# A nanobody against RecX: review of the interface

An aspartate in a loop of the target, regulatory protein RecX from Actinomadura litoris, puts a negative charge between two largely hydrophobic helical surfaces. The starting nanobody spans both, with CDR2 on one side and CDR3 on the other. All structures and outcomes here are computed, and none comes from an assay.

Target sequence: MLAGAPRTRAQLADALRRKGFPDDVAESVLSRFTDVGLIDDEAFAQAWVRSRHAGRGLAKRALAAELRRRGVAGETVNEAVETLEPEQEERTARALVERKLRSTRGVDPVKRTRRLVGMLARKGYPPGLSYRVVKEALAEEGADLEDFPEAPLE

Starting nanobody: EVQLVESGGGLVQPGGSLRLSCAASGVTLSNYNVGWFRQAPGKGREFVATHTSYFGLERTNYADSVKGRFTISRDNAGNSVYLQMNSLRAEDTAVYYCLFVNLYSPDILEGFAYWGQGTQVTVSS

Folding the sequences together gives this model.
């Protein structure tokens, strides 16, 4: 639970209910603020996706789960996570793996693969992408460790 | 103590311009979504413009009647919100209020929303 995040409409509705406000009064107040854009779950969700992907490397599935837990409506969640392009998601997955590769050097290759794929899984990356990124990173590391020059990359 | 002080209202001819300011003290403006509302005599309070910031993502929203003529902006370092009003019309005559809404407040009733005292704008020949 992160202090300092703005409240979503659903979180504000819960707060009003806990204070004993009738549901119709709470809905009226929240609708007014939403209509004029002072409460804006779409903007919140889009900003959350950008911030948490950049800061924590979370992929679409994990970002969607976090937004749903904060009460963001399903359509808004889906639209927000769609702003994260597959190429950007893959680039982040590669960066995360590359950072973790060095700390597992010398570990059994099966165990390394399991650890790296598990890390990506916990951040919400799909299994297919996770295995592919890890496999490619280990292959590239092996080529570097063999001390063979590679053909220039294009 | 939170205080919102509005200024920049006055009498102006149709087609003229005014810039309203809302200076805040006792708050950190970056924690607020902000807006301008107006109330003409005998009418309810009408939305004019809002400016929101979520993790640095900023958005503005305008009432249809003012789009293209009014611009909301904010200066978080100076704790101030502005409304630039161009091409003013008689129908823009109203008391203008700024509103600050703190979505970070843990208590929906305390420190959630603050209104300014209002500043009069009169557009007349």
């Amino acid at each position: 639970m992160l202090a300092g995040a703005p409240r979503t409409r659903a979180q504000l509705a819960d707060a009003l209910r806990r204070k004993g406000f009738p549901d119709d009064v709470a809905e009226s107040v929240l609708s007014r603020f939403t209509d004029v854009g002072l409460i804006d779950d779409e903007a919140f969700a889009q900003a959350w996706v950008r911030s948490r992907h950049a800061g924590r490397g979370l992929a679409k599935r994990a970002l969607a789960a976090e937004l749903r837990r904060r009460g963001v409506a399903g359509e808004t969640v889906n639209e927000a996570v769609e702003t994260l392009e597959p190429e950007q998601e893959e680039r982040t997955a590669r960066a995360l793996v590359e950072r973790k590769l060095r700390s597992t050097r010398g570990v059994d290759p099966v165990k390394r693969t399991r650890r790296l794929v598990g890390m990506l899984a916990r951040k919400g990356y799909p299994p297919g992408l996770s295995y592919r990124v890890v496999k490619e990173a280990l292959a590239e590391e092996g080529a570097d460790l063999e001390d063979f020059p590679e053909a220039p990359l294009e | 103590e939170v205080q919102l002080v509005e200024s920049g209202g006055g009498l102006v001819q149709p087609g003229g311009s005014l810039r309203l300011s809302c200076a805040a003290s006792g708050v950190t403006l970056s924690n607020y979504n902000v807006g301008w509302f107006r109330q003409a005599p005998g009418k309810g309070r009408e939305f004019v413009a809002t400016h929101t910031s979520y993790f640095g993502l900023e958005r503005t929203n305008y009432a249809d009647s003012v789009k293209g003529r009014f611009t909301i902006s904010r200066d978080n370092a100076g704790n101030s919100v502005y409304l630039q009003m161009n091409s003013l019309r008689a129908e823009d005559t109203a008391v203008y209020y700024c509103l600050f809404v703190n979505l970070y407040s843990p208590d929906i009733l305390e420190g959630f929303a603050y209104w300014g005292q209002g500043t009069q704008v009169t557009v007349s020949s």

Substitutions are always in the binder, and each round is built on and compared with the running best.

## The flanks of the site

Round 1 changes leucine 57 to tyrosine and phenylalanine 112 to leucine. Leu57 rests on target Ala43, Gln46 and Ala47, and Phe112 on target Leu12 and Phe33. For predicted binding, the pair is beneficial, and it is carried forward. Tyr57 lies against target Ala47 and Arg50, where a broad ring may cover the helix better. Leu112 keeps target Phe33, joined by binder Leu99 and Ala113, although a salt bridge to target Lys19 and packing on Leu16 are lost. Neither substitution can be credited alone.

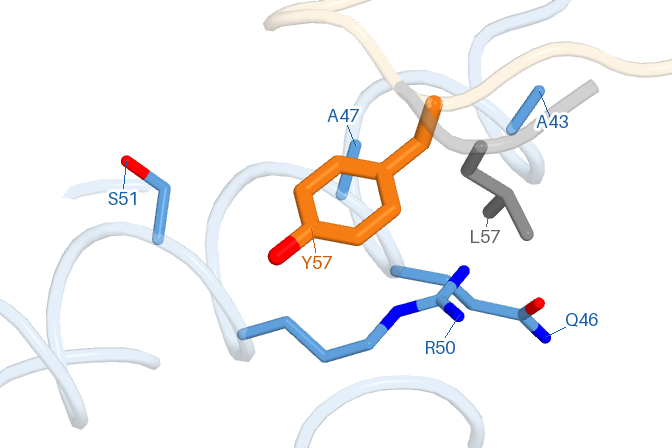
Leucine 57 (gray) to tyrosine (orange), with target Ala43, Gln46, Ala47 and Arg50 in blue. The close-ups each come from a single predicted structure, whose polar contacts are dashed; the text goes by what most predictions agree on, which may be fewer bonds.

## The central loop and its neighbors

Round 2 changes threonine 50 to arginine, tyrosine 54 to proline and alanine 113 to tyrosine. Thr50 meets target Val36 and Leu38, and Ala113 target Phe33. Tyr54 sits among target Pro6, Asp40, Ala43 and Phe44, hydrogen-bonding to the Asp40 backbone. Modelled binding worsens sharply. The binder cannot be placed reliably, so crowding and loss of the ring are only possible causes.

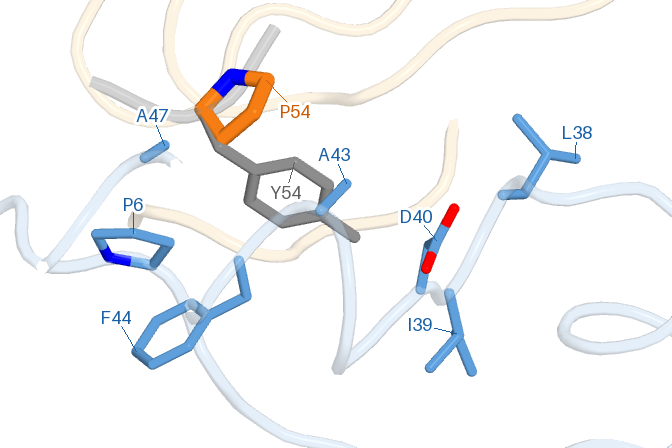
Tyrosine 54 to proline, with target Pro6, Asp40, Ala43 and Phe44.

Round 3 changes tyrosine 54 to aspartate, aspartate 107 to glutamate and alanine 113 to glycine. Tyr54 and Ala113 sit as before, and Asp107 grazes target Lys19. The change hurts predicted binding badly. Asp54 only skims target Phe44 and Ala47, and the other two make no lasting contact. A short acid probably cannot replace the ring's packing.

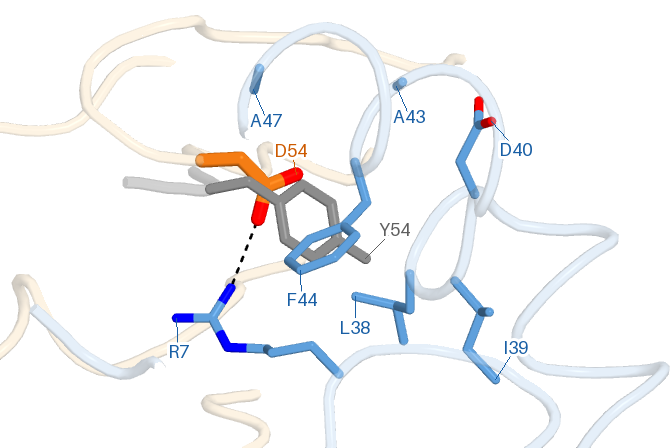
Tyrosine 54 to aspartate, with target Asp40, Phe44 and Ala47.

Round 4 changes leucine 99 to tyrosine, valine 101 to isoleucine and aspartate 107 to serine. Leu99 and Val101, in CDR3, both cover target Phe33 and Leu38. According to the structural model, the set decreases binding. Ile101 keeps both partners, but Tyr99 loses Phe33 and framework Phe37 leaves target Leu38. This patch may have little room for extra bulk.

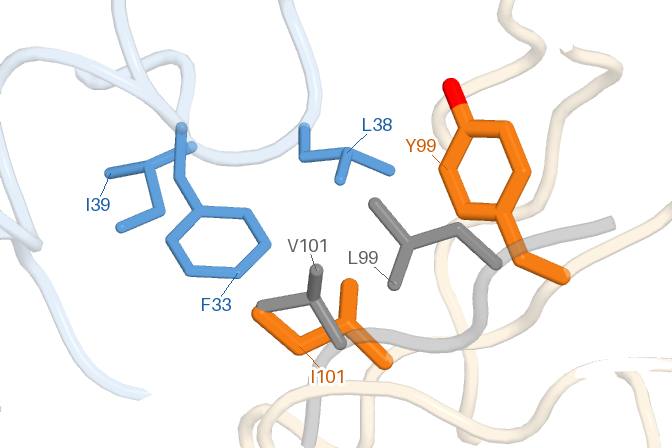
Valine 101 to isoleucine and leucine 99 to tyrosine, with target Phe33, Leu38 and Ile39.

Round 5 changes valine 34 to leucine and tyrosine 54 to valine. Val34 brushes target Leu38, while Tyr54 holds the target's Asp40 backbone. For computed binding, the pair is very harmful. Val54 meets target Pro6, Phe44 and Ala47 without that hydrogen bond, and binder Leu103 loses its backbone bond to target Arg7. Hydrophobic contact alone seems insufficient at 54.

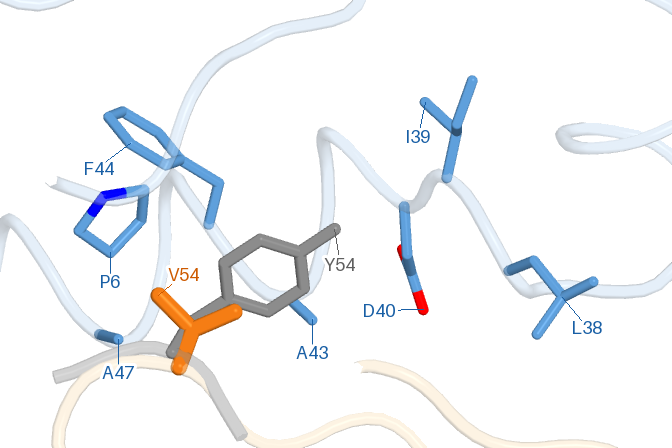
Tyrosine 54 to valine, with target Pro6, Asp40, Phe44 and Ala47.

Round 6 changes asparagine 33 to tryptophan and arginine 59 to glutamine. Asn33, in CDR1, hydrogen-bonds to the backbone of target Leu38. Arg59 forms salt bridges with target Asp40 and Glu42 and a hydrogen bond with Gln46. Predicted binding worsens greatly, and no dependable complex emerges. Losing polar contacts at both positions is a plausible cause.

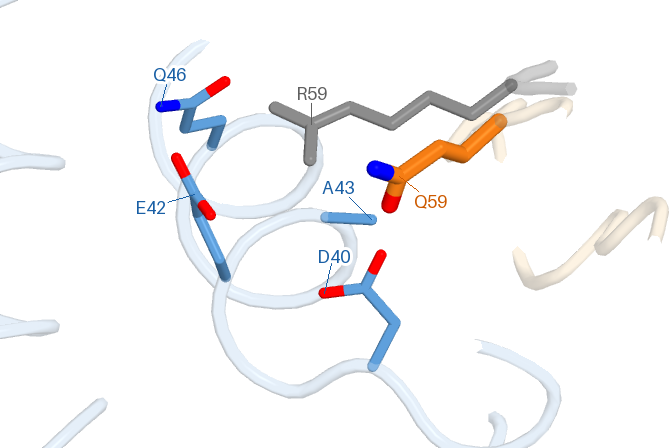
Arginine 59 to glutamine, overlaid on the earlier pose, with target Asp40, Glu42 and Gln46.

Round 7 changes asparagine 33 to tyrosine, glycine 35 to isoleucine and proline 106 to serine. Asn33 and Gly35 face target Leu38, and Pro106 skims target Arg7, Ala15 and Lys19. The change severely hurts modelled binding. Placement is again uncertain, but large side chains may not fit against the target loop.

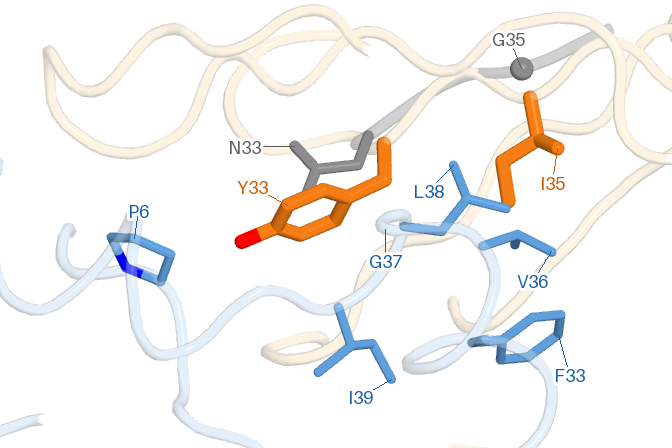
Asparagine 33 to tyrosine and glycine 35 to isoleucine, overlaid on the earlier pose, with target Val36, Gly37 and Leu38.

## CDR3 and the acidic patch

Round 8 changes threonine 52 to lysine, leucine 103 to isoleucine and serine 105 to leucine. Thr52 grazes target Gly37, Leu38 and Ala43, Leu103 pairs backbones with target Arg7, and Ser105 has no stable partner. According to the model, the set increases binding, and it becomes the running best. Lys52 forms a salt bridge with target Asp40 and hydrogen-bonds to the Gly37 backbone. Ile103 keeps its bond and packs against target Pro6, while Leu105 covers target Leu12, Ala15 and Leu16. Charge pairing and hydrophobic burial may both contribute.

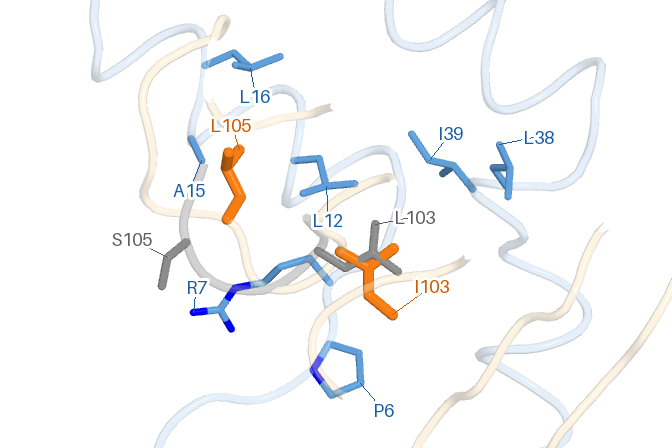
Leucine 103 to isoleucine and serine 105 to leucine, with target Pro6, Arg7, Leu12, Ala15 and Leu16.

Round 9 changes aspartate 107 to serine, isoleucine 108 to leucine and alanine 113 to glycine. The first two brush target Lys19, and Ala113 rests on target Phe33. For predicted binding, the set is inconsequential and is not kept. Ser107 and Leu108 gain backbone hydrogen bonds with Lys19, perhaps too exposed to matter, while Gly113 draws back from Phe33.

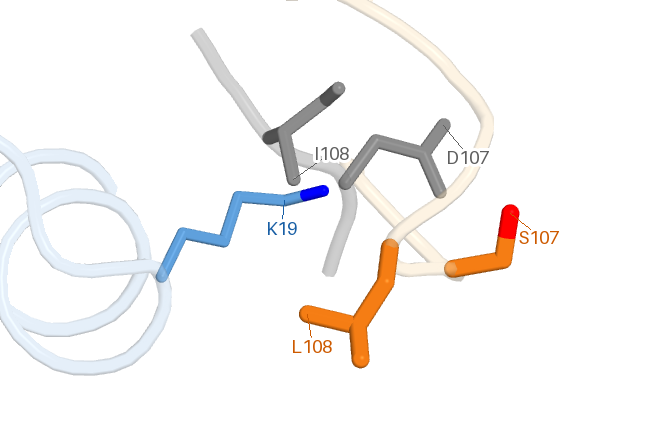
Isoleucine 108 to leucine and aspartate 107 to serine beside target Lys19, with the old binder overlaid on the new pose.

Round 10 changes aspartate 107 to serine and leucine 109 to glycine. Asp107 lies near target Lys19, and Leu109 has no settled contact. Computed binding holds, and the running best stays. Ser107 again bonds with Lys19, which Gly109 just reaches, and binder Arg59 loses target Glu42. This stretch of CDR3 appears peripheral.

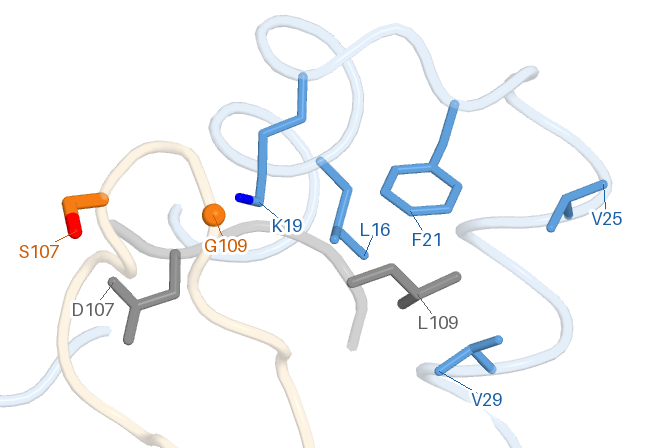
Aspartate 107 to serine and leucine 109 to glycine, with target Leu16, Lys19 and Phe21.

Round 11 changes arginine 59 to lysine and isoleucine 108 to aspartate. Arg59 engages target Asp40, Glu42, Ala43 and Gln46, and Ile108 grazes target Lys19. The change is neutral for predicted binding and is not kept. Lys59 retains only the Asp40 salt bridge. That may suffice, or a new bridge from binder Asp107 to target Arg18 may compensate.

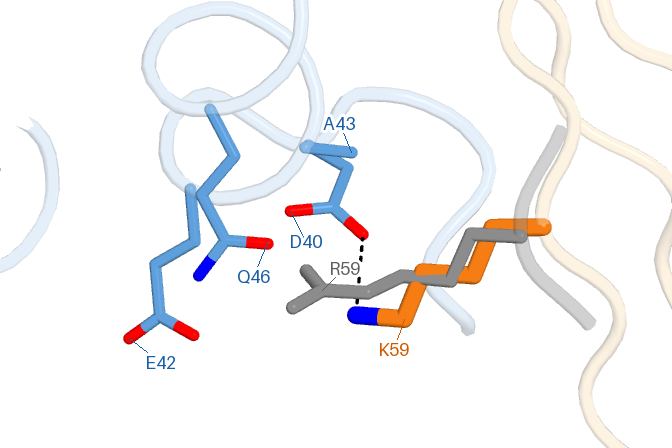
Arginine 59 to lysine, with target Asp40, Glu42, Ala43 and Gln46.

## The target's aromatic surfaces

Round 12 changes phenylalanine 55 to tryptophan, asparagine 102 to serine and tyrosine 104 to arginine. Phe55 nestles among target Pro6, Phe44, Ala47 and Trp48, Asn102 skims target Leu12, and Tyr104 covers target Gly4 through Pro6. According to the model, the set decreases binding. Trp55 keeps those partners, and Arg104 bonds to the target backbone at Ala3 and Gly4. Despite such gains, packing on target Ala5, Leu16 and Ser51 is lost, which may reflect a shifted fit.

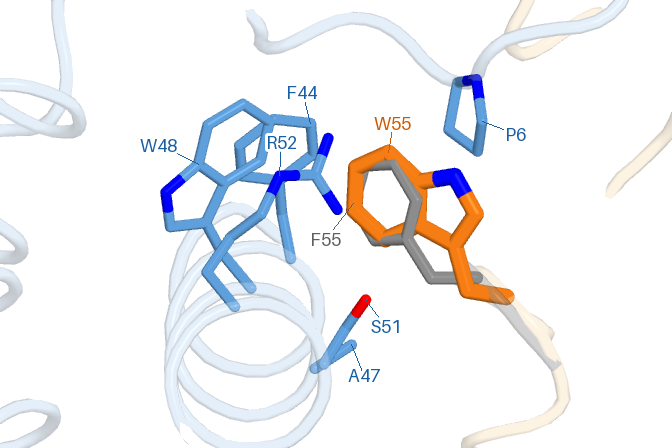
Phenylalanine 55 to tryptophan, with target Pro6, Phe44, Ala47 and Trp48.

Round 13 changes leucine 99 to threonine and leucine 112 back to phenylalanine. Both leucines touch target Phe33, and Leu99 also target Leu38. For modelled binding, the pair is inconsequential and is not kept. Phe112 reaches target Leu12, Leu16, Val29 and Phe33, possibly offsetting the much looser contact of Thr99.

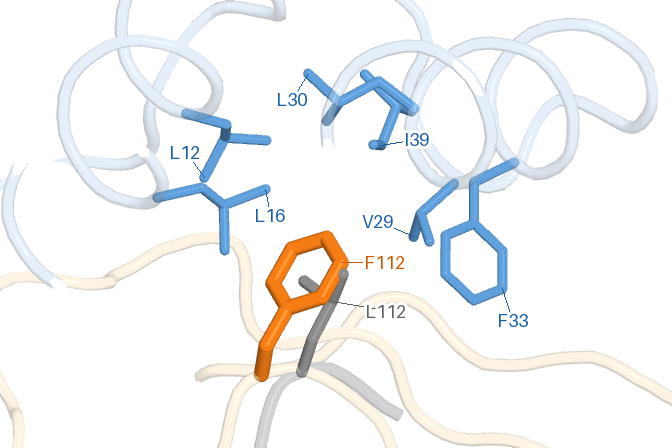
Leucine 112 to phenylalanine, with target Leu12, Leu16, Val29 and Phe33.

Round 14 changes phenylalanine 55 to isoleucine, tyrosine 57 to arginine and arginine 59 to tyrosine. Phe55 and Arg59 sit as before, and Tyr57 lies along target Ala47, Arg50 and Ser51. Predicted binding worsens. Ile55 keeps the same neighbors, but Arg57 brings a like charge near Arg50 and Tyr59 forms no salt bridges, so electrostatics is a likely contributor.

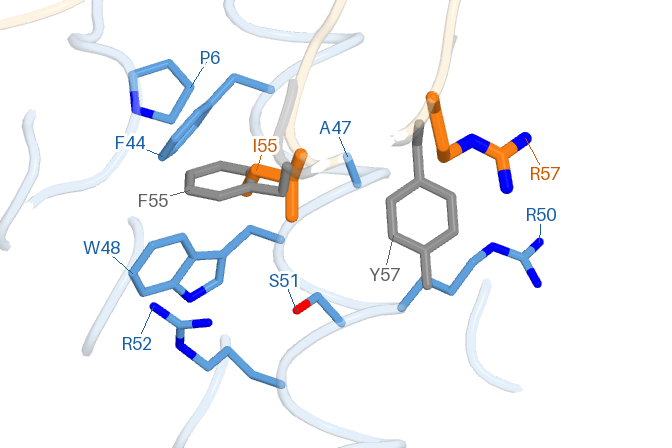
Phenylalanine 55 to isoleucine and tyrosine 57 to arginine, with target Phe44, Trp48 and Arg50.

Round 15 changes tyrosine 54 to leucine and phenylalanine 55 to histidine. The original rings share target Pro6 and Phe44. The change greatly hurts computed binding. No trustworthy pose remains, perhaps because smaller or more polar side chains cannot cover this surface.

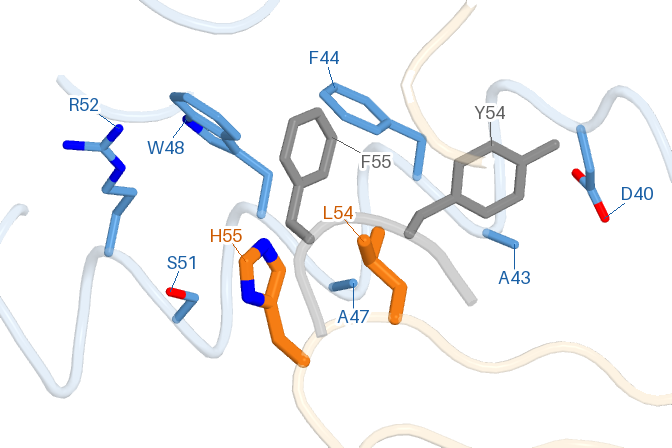
Tyrosine 54 to leucine and phenylalanine 55 to histidine, with target Asp40, Phe44 and Trp48.

Round 16 changes phenylalanine 55 to tyrosine, arginine 59 to lysine and leucine 105 to methionine. The originals contact the target around Trp48, Asp40 and Leu16, respectively. According to the model, the set decreases binding. Tyr55 takes over target Ser51 from binder Tyr57, Met105 trades target Leu16 for Lys19, and Lys59 finds no stable partner. The missing Asp40 salt bridge, retained in round 11, may be part of the cost.

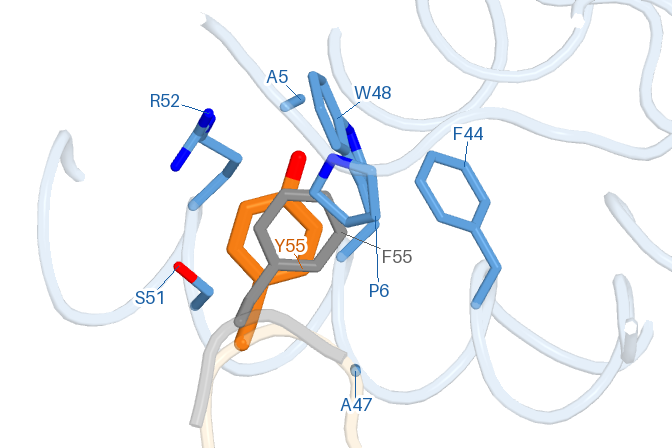
Phenylalanine 55 to tyrosine, with target Pro6, Phe44, Trp48 and Ser51.

Round 17 changes tyrosine 54 to isoleucine and phenylalanine 55 to glutamine, at the rings over target Pro6 and Phe44. For predicted binding, the pair is very harmful. The complex is too uncertain to read, though lost aromatic packing would fit earlier rounds.

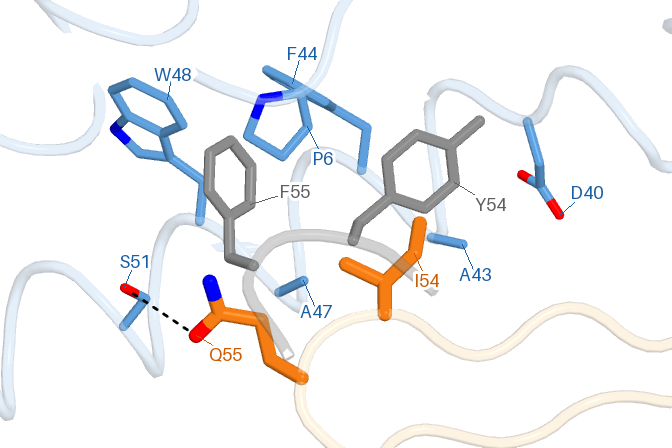
Tyrosine 54 to isoleucine and phenylalanine 55 to glutamine, with target Pro6, Asp40, Phe44 and Trp48.

Round 18 changes phenylalanine 55 to arginine, arginine 59 to asparagine and isoleucine 103 to valine. Phe55 and Ile103 both meet target Pro6, and Arg59 pairs with target Asp40 and Glu42. Modelled binding worsens steeply, leaving no reliable placement. A charge on the hydrophobic surface may compound the loss of salt bridges.

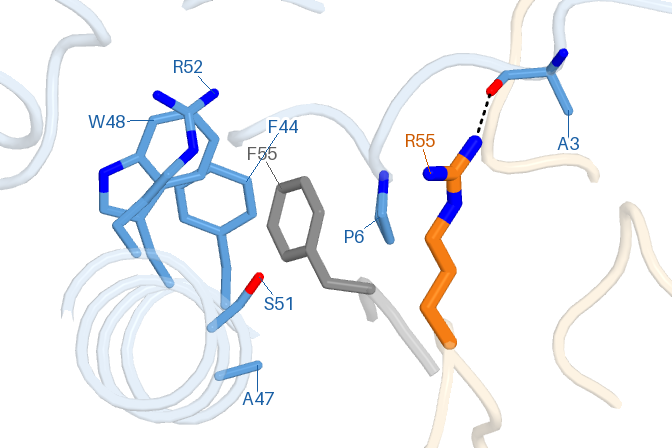
Phenylalanine 55 to arginine, with target Pro6, Phe44, Ala47 and Trp48.

## The whole interface

The overall best is the round 8 design, which carries Lys52, Tyr57, Ile103, Leu105 and Leu112. It is predicted to bind far better than the start, and its interface is modelled with confidence.

Final nanobody: EVQLVESGGGLVQPGGSLRLSCAASGVTLSNYNVGWFRQAPGKGREFVATHKSYFGYERTNYADSVKGRFTISRDNAGNSVYLQMNSLRAEDTAVYYCLFVNIYLPDILEGLAYWGQGTQVTVSS

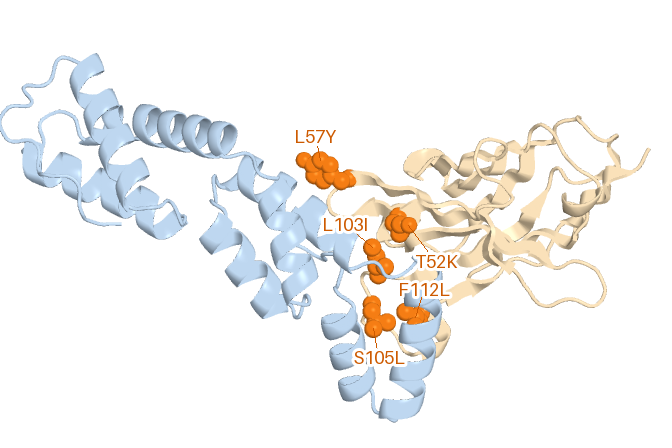
The final complex, with RecX pale blue, the nanobody pale orange and the side chains that differ from the start as orange spheres.

The predictions favor binder Tyr54 and Phe55 over the target's Pro6, Phe44 and Trp48 surface. Every round that replaces either fares worse, and far worse whenever Tyr54 goes, although other substitutions always come along. At the target's central loop, they favor a compact hydrogen-bonding Asn33 on the binder, with positive side chains at 52 and 59 facing target Asp40.

The favored design also places aliphatic residues at 99 and 101 over target Phe33 and Leu38, and a hydrophobic residue at 112. It has Ile103 and Tyr104 against target Pro6, Leu105 on the helix bearing target Leu12, and Tyr57 along target Arg50. Binder positions 107 to 109 look tolerant. Judging from combined substitutions, the predictions argue against added bulk at binder 33, 35, 50 and 99, polar or charged residues at 55, and a positive charge at 57.